Redesigning a nanobody against a DUF4326 protein

The starting design was a nanobody that sat with its three CDR loops against a mostly helical face of its target, a DUF4326 domain-containing protein from Rhodobacterales. Nothing was tested at the bench; all structures and effects on binding are computed predictions. Residues are numbered sequentially along each chain, without an antibody numbering scheme.

Target: MTPRRIHWTRFEGKLPAGAKSIARPSRWGNPFRIGDPHPDHGHPMTRDDVVDLFADWIGRPEQQALRSLARPALAGHDLACSCPDGARCHGDGWLALLAAPDDGA

Starting nanobody: QVQLQESGGGLVQAGGSLRLSCAASGGNFIFYTMGWFRQAPGKEREFVAASRMSDGETYYADSVRGRFTISRDNAKNTVYLEMNSLKPEDTAVYYCAATYVSYRDVYSPSGYKFWGQGTQVTVSS

A model of the two together, with the target as the first chain:
Amino acid sequence: MTPRRIHWTRFEGKLPAGAKSIARPSRWGNPFRIGDPHPDHGHPMTRDDVVDLFADWIGRPEQQALRSLARPALAGHDLACSCPDGARCHGDGWLALLAAPDDGA
Amino acid sequence: QVQLQESGGGLVQAGGSLRLSCAASGGNFIFYTMGWFRQAPGKEREFVAASRMSDGETYYADSVRGRFTISRDNAKNTVYLEMNSLKPEDTAVYYCAATYVSYRDVYSPSGYKFWGQGTQVTVSS
Repeated sequence: MTPRRIHWTRFEGKLPAGAKSIARPSRWGNPFRIGDPHPDHGHPMTRDDVVDLFADWIGRPEQQALRSLARPALAGHDLACSCPDGARCHGDGWLALLAAPDDGA
Repeated sequence: QVQLQESGGGLVQAGGSLRLSCAASGGNFIFYTMGWFRQAPGKEREFVAASRMSDGETYYADSVRGRFTISRDNAKNTVYLEMNSLKPEDTAVYYCAATYVSYRDVYSPSGYKFWGQGTQVTVSS
């Protein structure tokens, strides 16, 4: 059974059973916000920008503690956020982490 | 920044085999898909194979399925392309490429953000 990223909003009531939210304000949220200034270039960030930046950021050595916390909290659960179905999402990064072996990823 | 370096190209007779390597640096590659594209003279760059580095899922162009095998070694940040039963139409410059795991269309070169310089494969006879 392979966990997936699912679309869910507060207007739909409770989270589906077995799902975990990765939306803000949870610690699993994307710290890069659409519309904020790009940290390297200054332009307002697009969805592509924030997703690309998240993938680079979460992989850094400085995020090792966060990655270690994510495995027991998120492994085996569908990951819920407000992103449209099919859209690029920081949840794709969490799913990649959880699919990888736990020996340094 | 992500950097990719291909190796293993060369001249081989039809029916022969080659193994290409692509070494990657400058990132945590479980968050990427790495792939191979090729370009013959006068033709557009075309997809050959890709591997999602997190779980090893593989993708192949129909023209190479069953003859080529992509594999990965995450400890070395390297992907390999084992090319068997080579045909003259496999002659091309082979490029290693990488994209973020969130890109869905692994087949299109336009989605790949990082590219190597290419290695020539020539299949004679």

In CDR1, Ile30 and Phe31 covered a nonpolar patch around target Ile58 and Leu97, while Tyr32 hydrogen-bonded to target Asp56. Ser54 of CDR2 rested on target Ala96. CDR3 lay across a charged surface, with Tyr100 against target Asp52, Ala55 and Asp56, and the residues from Val101 to Arg104 gathered around target Arg88 and Asp92. This nanobody was the first working design, the best so far, to which a script applied each round's substitutions.

Round 1 tried Tyr32→His + Tyr103→Arg + Lys113→Arg. Tyr32 had bonded to target Asp56, Tyr103 had leaned on target Arg88, and Lys113 had only grazed target Asp52. The variant was a far poorer predicted binder. It could not be placed reliably on the target, so its contacts were unknown, but the shorter histidine may have failed to reach Asp56.

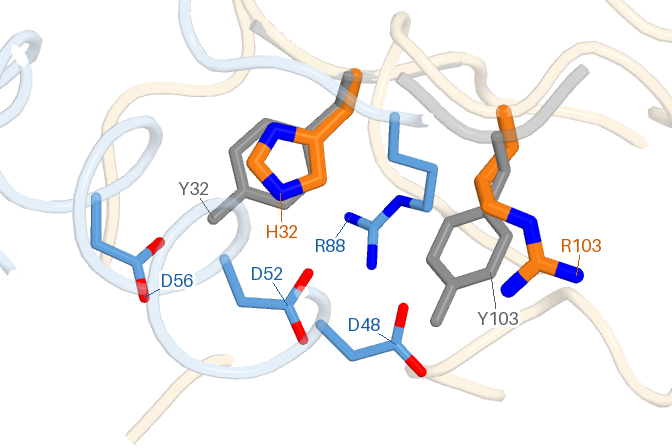
Tyr103→Arg and Tyr32→His overlaid on the earlier pose, with old side chains gray, new ones orange, and target Asp48, Asp52, Asp56 and Arg88 blue. Only one of the repeated predictions is pictured each time, with dashes for its possible hydrogen bonds; some don't hold up in repeat predictions, and the text doesn't count them.

Round 2 made Asp55→Tyr + Tyr100→Lys + Val101→Tyr. The binder's Asp55 had brushed target Ala99, Tyr100 had packed along the acidic helix and bonded to its Asp56, and Val101 had touched target Asp92 and Ala96. These substitutions were predicted to impair binding severely, and no dependable pose emerged. Lysine suits an acidic surface in principle, but lost ring packing at 100 or added bulk at 101 may have outweighed that attraction.

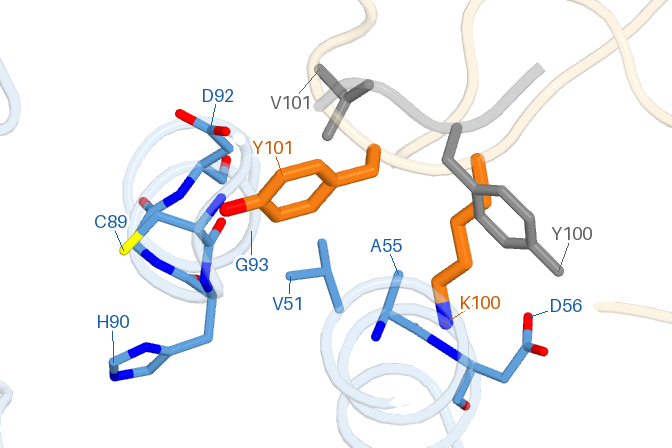
Val101→Tyr and Tyr100→Lys on the earlier pose, near target Ala55, Asp56 and Asp92.

Round 3 paired Ile30→Phe + Tyr103→Ser. Ile30 had rested on target Leu97 and Ala100, and Tyr103 on target Arg88. The result was a much poorer predicted binder whose position was uncertain. Phenylalanine may have been too large for the site, and serine offers little surface to replace a ring.

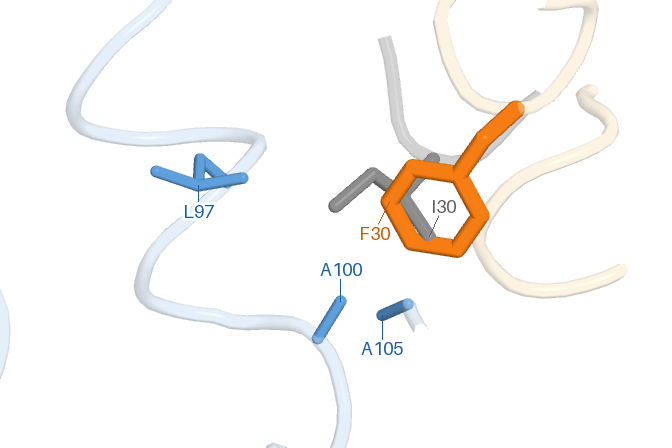
Ile30→Phe beside target Leu97, Ala100 and Ala105.

Round 4 tested Tyr103→Arg + Lys113→Arg, replacing the ring against target Arg88 and the lysine near target Asp52. The pair was predicted to impair binding, again without a trustworthy pose. Arginines near the acidic helix were evidently insufficient by themselves. The loss was smaller than in round 1, which differed only by Tyr32→His, suggesting that Tyr32 was worth keeping.

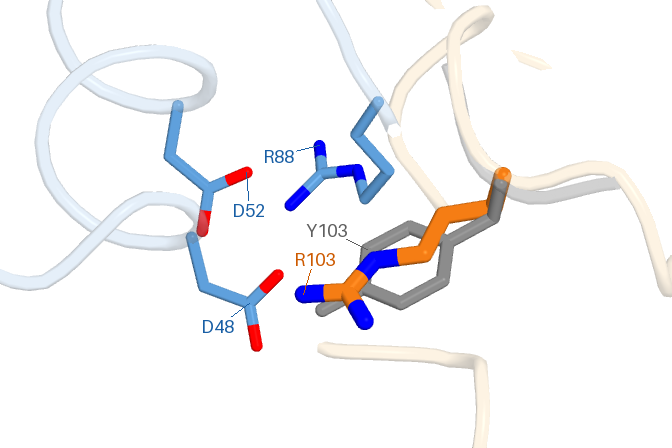
Tyr103→Arg with target Asp48, Asp52 and Arg88.

In round 5 the substitutions were Met34→Phe + Ser54→Val + Tyr103→Leu. Met34 had made no lasting contact with the target, whereas Ser54 had touched its Ala96 and Tyr103 its Arg88. Predicted binding was greatly impaired, and the arrangement of the complex was unclear. Position 34 usually points into a nanobody's core, so a rigid ring there might have shifted the loops, although either surface change could also have been responsible.

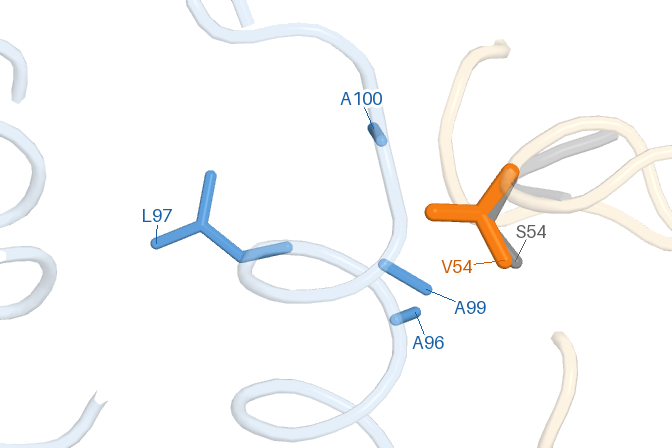
Ser54→Val superimposed on the earlier pose, with target Ala96, Leu97, Ala99 and Ala100.

Round 6 introduced Tyr100→Asn + Tyr103→Ile, exchanging the rings that had met target Asp56 and Arg88, respectively. This gave a far poorer predicted binder with no settled placement. It probably surrendered aromatic packing without gaining any charge attraction in return.

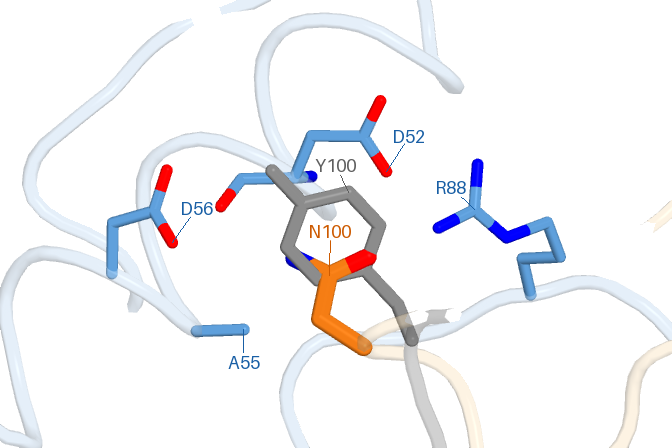
Tyr100→Asn on the earlier pose, among target Asp52, Ala55, Asp56 and Arg88.

Round 7 changed the same tyrosines, one on the target's acidic helix and one on its Arg88, through Tyr100→Ile + Tyr103→Arg. Binding was predicted to be strongly impaired. No contacts could be assigned with confidence, but a branched, nonpolar isoleucine may have sat poorly beside the target's aspartates.

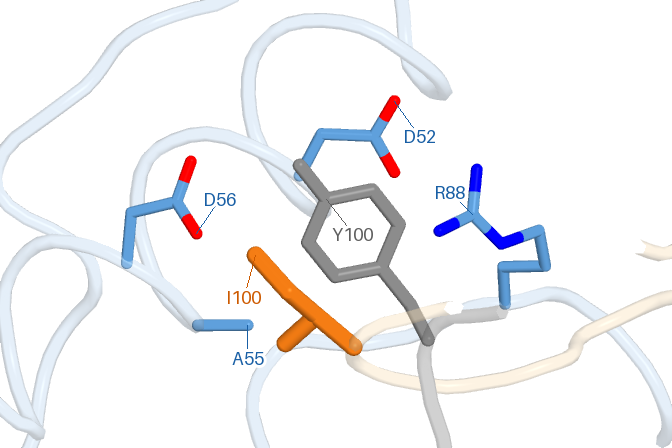
Tyr100→Ile overlaid on the earlier pose, with target Asp52, Ala55, Asp56 and Arg88.

Round 8 combined Tyr32→Lys + Ser54→Arg + Lys113→Asn. On the target, the old residues had respectively bonded to Asp56, rested on Ala96 and skimmed Asp52. The variant was a much poorer predicted binder and lacked a reliable pose. A flexible lysine may have been a weak replacement for Tyr32, and arginine at 54 would have brought bulk and charge to a nonpolar patch.

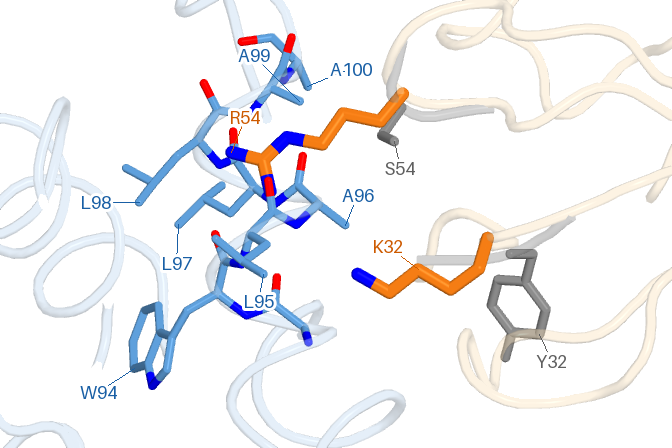
Tyr32→Lys and Ser54→Arg on the earlier pose, with the target stretch from Gly93 to Ala100.

Round 9 tried Tyr100→Ala + Tyr103→Arg + Lys113→Arg. Tyr100 had covered target Asp52, Ala55 and Asp56, hydrogen-bonding to the last; Tyr103 had leaned on target Arg88; and Lys113 had grazed target Asp52. The combination was predicted to improve binding greatly, and it became the working design.

Ala100 touched only target Asp52. Arg103 formed a salt bridge with that aspartate and packed against target Asp48 and Arg88, despite the latter's like charge. Arg113 lay against target Asp52 and made a salt bridge with Asp56. Elsewhere, Phe31 gained contact with target Ala55 and Arg67, Ser102 gained a hydrogen bond to target Asp92, and Asn28 lost its bond to the backbone of target Gly59.

Round 4 had carried the same arginines with Tyr100 still in place, so alanine made the difference in this background. Removing the ring probably gave the arginines room to reach the aspartates. Whether alanine would have helped without them was not tested.

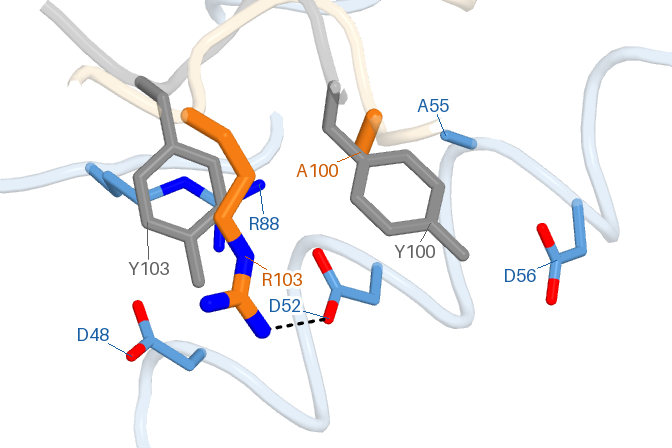
Tyr100→Ala and Tyr103→Arg with target Asp48, Asp52, Ala55, Asp56 and Arg88.

Round 10 applied Ser102→Trp + Phe114→Tyr to this new working design. Ser102 had hydrogen-bonded to target Arg88 and Asp92, and Phe114 had lain against target Asp56. A far poorer predicted binder resulted, with no convincing pose. Tryptophan probably could not fit where a small hydroxyl had linked charged side chains, though its effect was not separated from that of Tyr114.

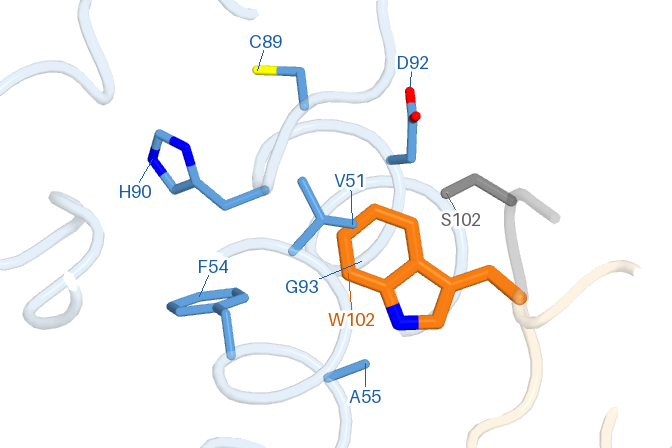
Ser102→Trp among target residues including Val51, Phe54, His90 and Asp92.

Round 11 made Ile30→Met + Arg113→Met + Phe114→Leu. Ile30 had touched target Leu97 and Ala100, while Arg113 and Phe114 had both met target Asp56. The set was predicted to impair binding heavily and left the interface undefined. Methionine cannot form arginine's salt bridge, a plausible cost alongside the altered packing at 30 and 114.

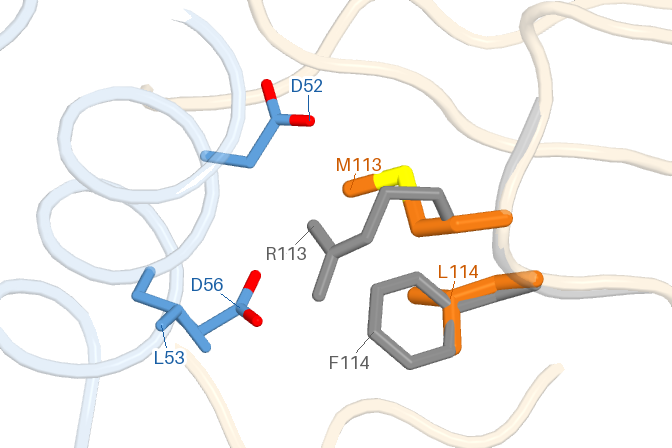
Arg113→Met and Phe114→Leu on the earlier pose, beside target Asp52, Leu53 and Asp56.

Round 12 altered CDR1 with Asn28→Ser + Tyr32→Arg. Asn28 had rested against target Gly59, and Tyr32 had bonded to target Asp56. This was a much poorer predicted binder, and its placement was doubtful. Arginine can pair with aspartate, so the result hinted that tyrosine's shape mattered more here than a complementary charge.

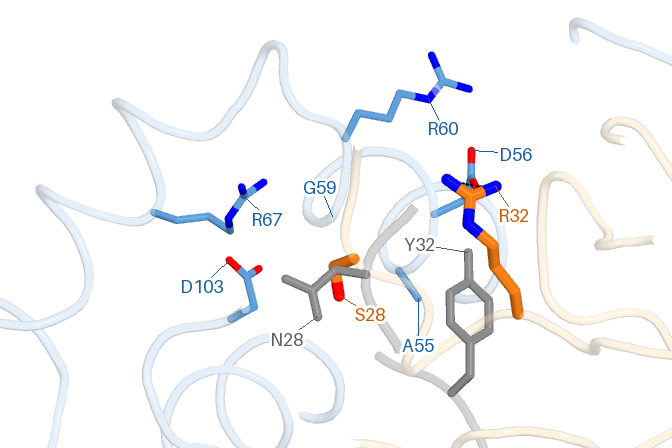
Asn28→Ser and Tyr32→Arg near target Asp56, Gly59, Arg60 and Arg67.

Round 13 tested Arg103→Tyr + Ser110→Asn. Arg103 had formed a salt bridge with target Asp52, while Ser110 had no persistent target contact. Predicted binding was sharply impaired, with no clear pose to inspect. Restoring the original tyrosine removed a charge facing the acidic helix, the likelier cause, although Asn110 might have changed the loop's shape.

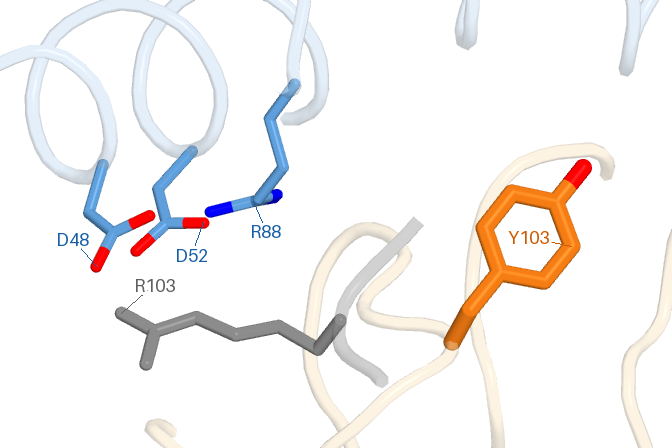
Arg103→Tyr superimposed on the earlier pose, with target Asp48, Asp52 and Arg88.

In round 14, Tyr32→Gly + Phe114→Lys replaced the aromatic residues that had met target Asp56, by a hydrogen bond and by packing. The variant was a far poorer predicted binder that could not be positioned with confidence. Glycine removed the bonding side chain and may have loosened CDR1, and lysine's charge apparently did not compensate.

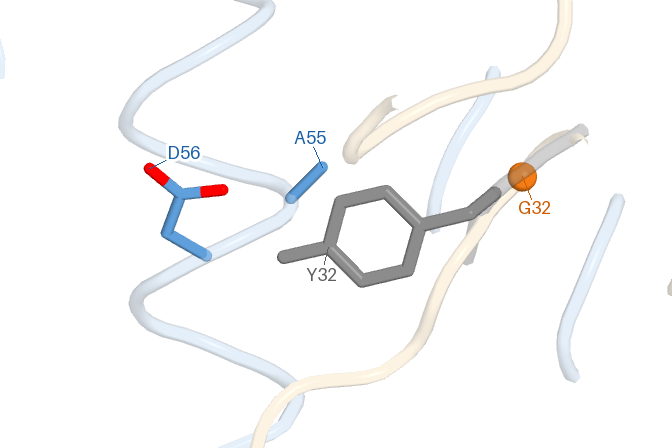
Tyr32→Gly on the earlier pose, next to target Ala55 and Asp56.

Round 15 brought Tyr32→Ile + Ala100→Met + Phe114→His. Tyr32 and Phe114 had contacted target Asp56, and Ala100 had touched target Asp52. Together these were predicted to impair binding severely, and the new contacts remained uncertain. Isoleucine has no hydroxyl to offer, and methionine may have refilled the space the arginines seemed to need.

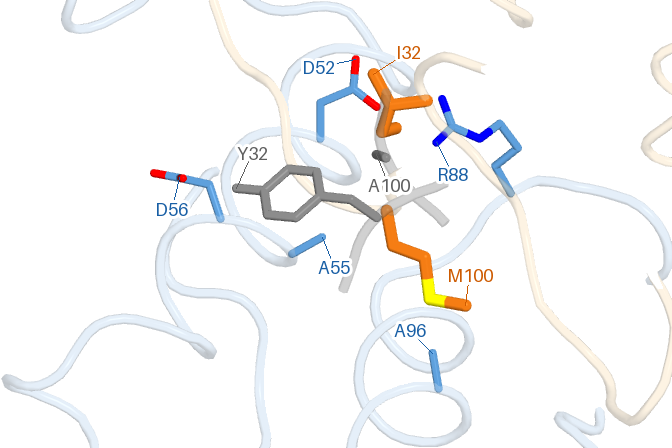
Ala100→Met and Tyr32→Ile with target Asp52, Ala55, Asp56, Arg88 and Ala96.

Round 16 paired Phe31→Leu + Met34→Val. Phe31 had packed against target Ala55, Ile58, Gly59, Arg67, Gly93 and Leu97, while Met34 had made no lasting contact. The variant was a better predicted binder and became the working design.

Leu31 kept the contacts with target Ala55, Ile58, Gly93 and Leu97 but gave up Gly59 and Arg67, and Val34 stayed off the interface. Arg113 gained a salt bridge to target Asp52 and a hydrogen bond to its backbone, while Asn28 left target Gly59 and Val101 left target Ala96. The smaller side chains may have let the nanobody settle toward the acidic helix, but neither substitution could be credited alone.

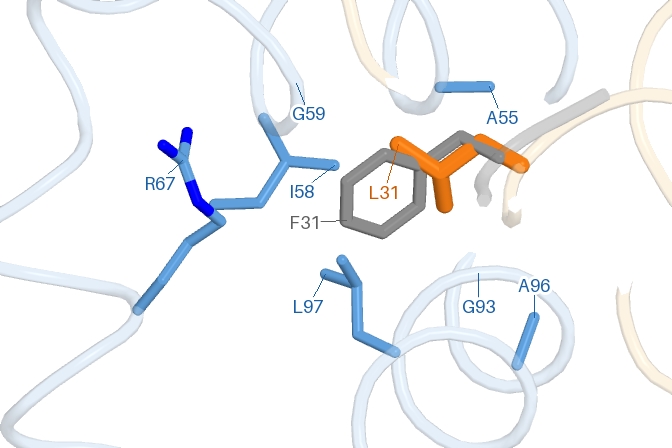
Phe31→Leu among target Ala55, Ile58, Gly59, Arg67, Gly93 and Leu97.

Round 17 tried Arg103→Leu + Arg113→Lys. In the working design, Arg103 now made salt bridges with target Asp48 and Asp52, and Arg113 with target Asp52 and Asp56. Binding was predicted to be greatly impaired, and no reliable pose was found. Leucine removed a charge, and lysine, though still positive, may not have spanned neighbouring aspartates as arginine's broad guanidinium group did.

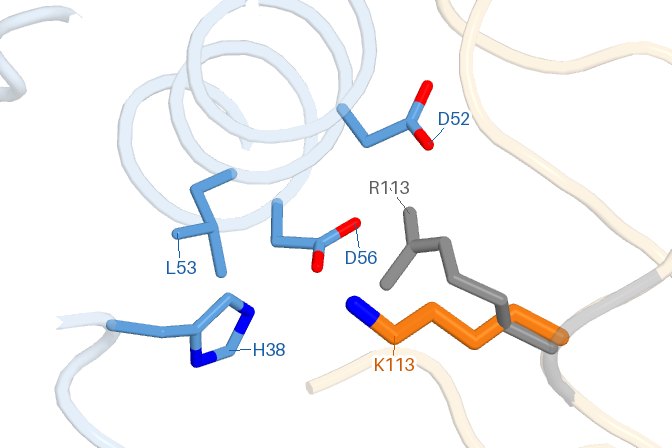
Arg113→Lys overlaid on the earlier pose, near target His38, Asp52, Leu53 and Asp56.

Round 18 made Tyr32→Asn + Arg103→Ser. Tyr32 had bonded to target Asp56, and Arg103 had paired with target Asp48 and Asp52. The outcome was a much poorer predicted binder with an unresolved interface. Both replacements can form hydrogen bonds, but they were probably too short to reach the old partners.

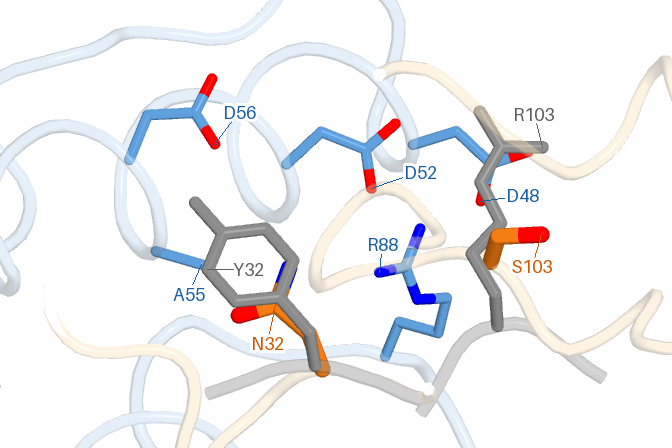
Arg103→Ser and Tyr32→Asn on the earlier pose, with target Asp48, Asp52, Asp56 and Arg88.

The best design overall came from round 16 and carried Phe31→Leu + Met34→Val + Tyr100→Ala + Tyr103→Arg + Lys113→Arg. It was a far better predicted binder than the start, with a confidently modelled interface.

Final nanobody: QVQLQESGGGLVQAGGSLRLSCAASGGNFILYTVGWFRQAPGKEREFVAASRMSDGETYYADSVRGRFTISRDNAKNTVYLEMNSLKPEDTAVYYCAATAVSRRDVYSPSGYRFWGQGTQVTVSS

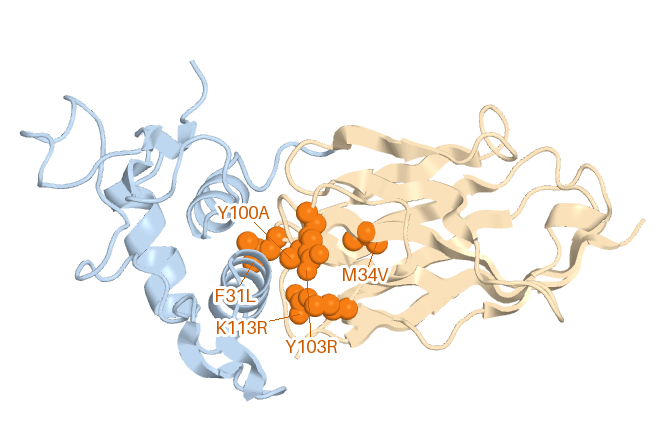
The whole final complex, with the target pale blue, the binder pale orange, and side chains that differ from the start as orange spheres.

For this target, the predictions favored arginines at binder positions 103 and 113, facing the acidic row of Asp48, Asp52 and Asp56, together with a small alanine at 100. They favored moderate nonpolar side chains, Ile30 and Leu31, on the patch around target Leu97. The best design also kept Tyr32 and Phe114 against target Asp56, Val101 and Ser102 at target Arg88 and Asp92, and a small Ser54 on target Ala96.

The predictions disfavored larger residues at 100, added bulk at 30, 54, 101 or 102, loss of either arginine, and replacement of Tyr32 or Phe114, although most of these changes were seen only in combination. Positive charge alone was not enough: it improved predicted binding only when the neighbouring side chains appeared to leave it room to reach the target's aspartates.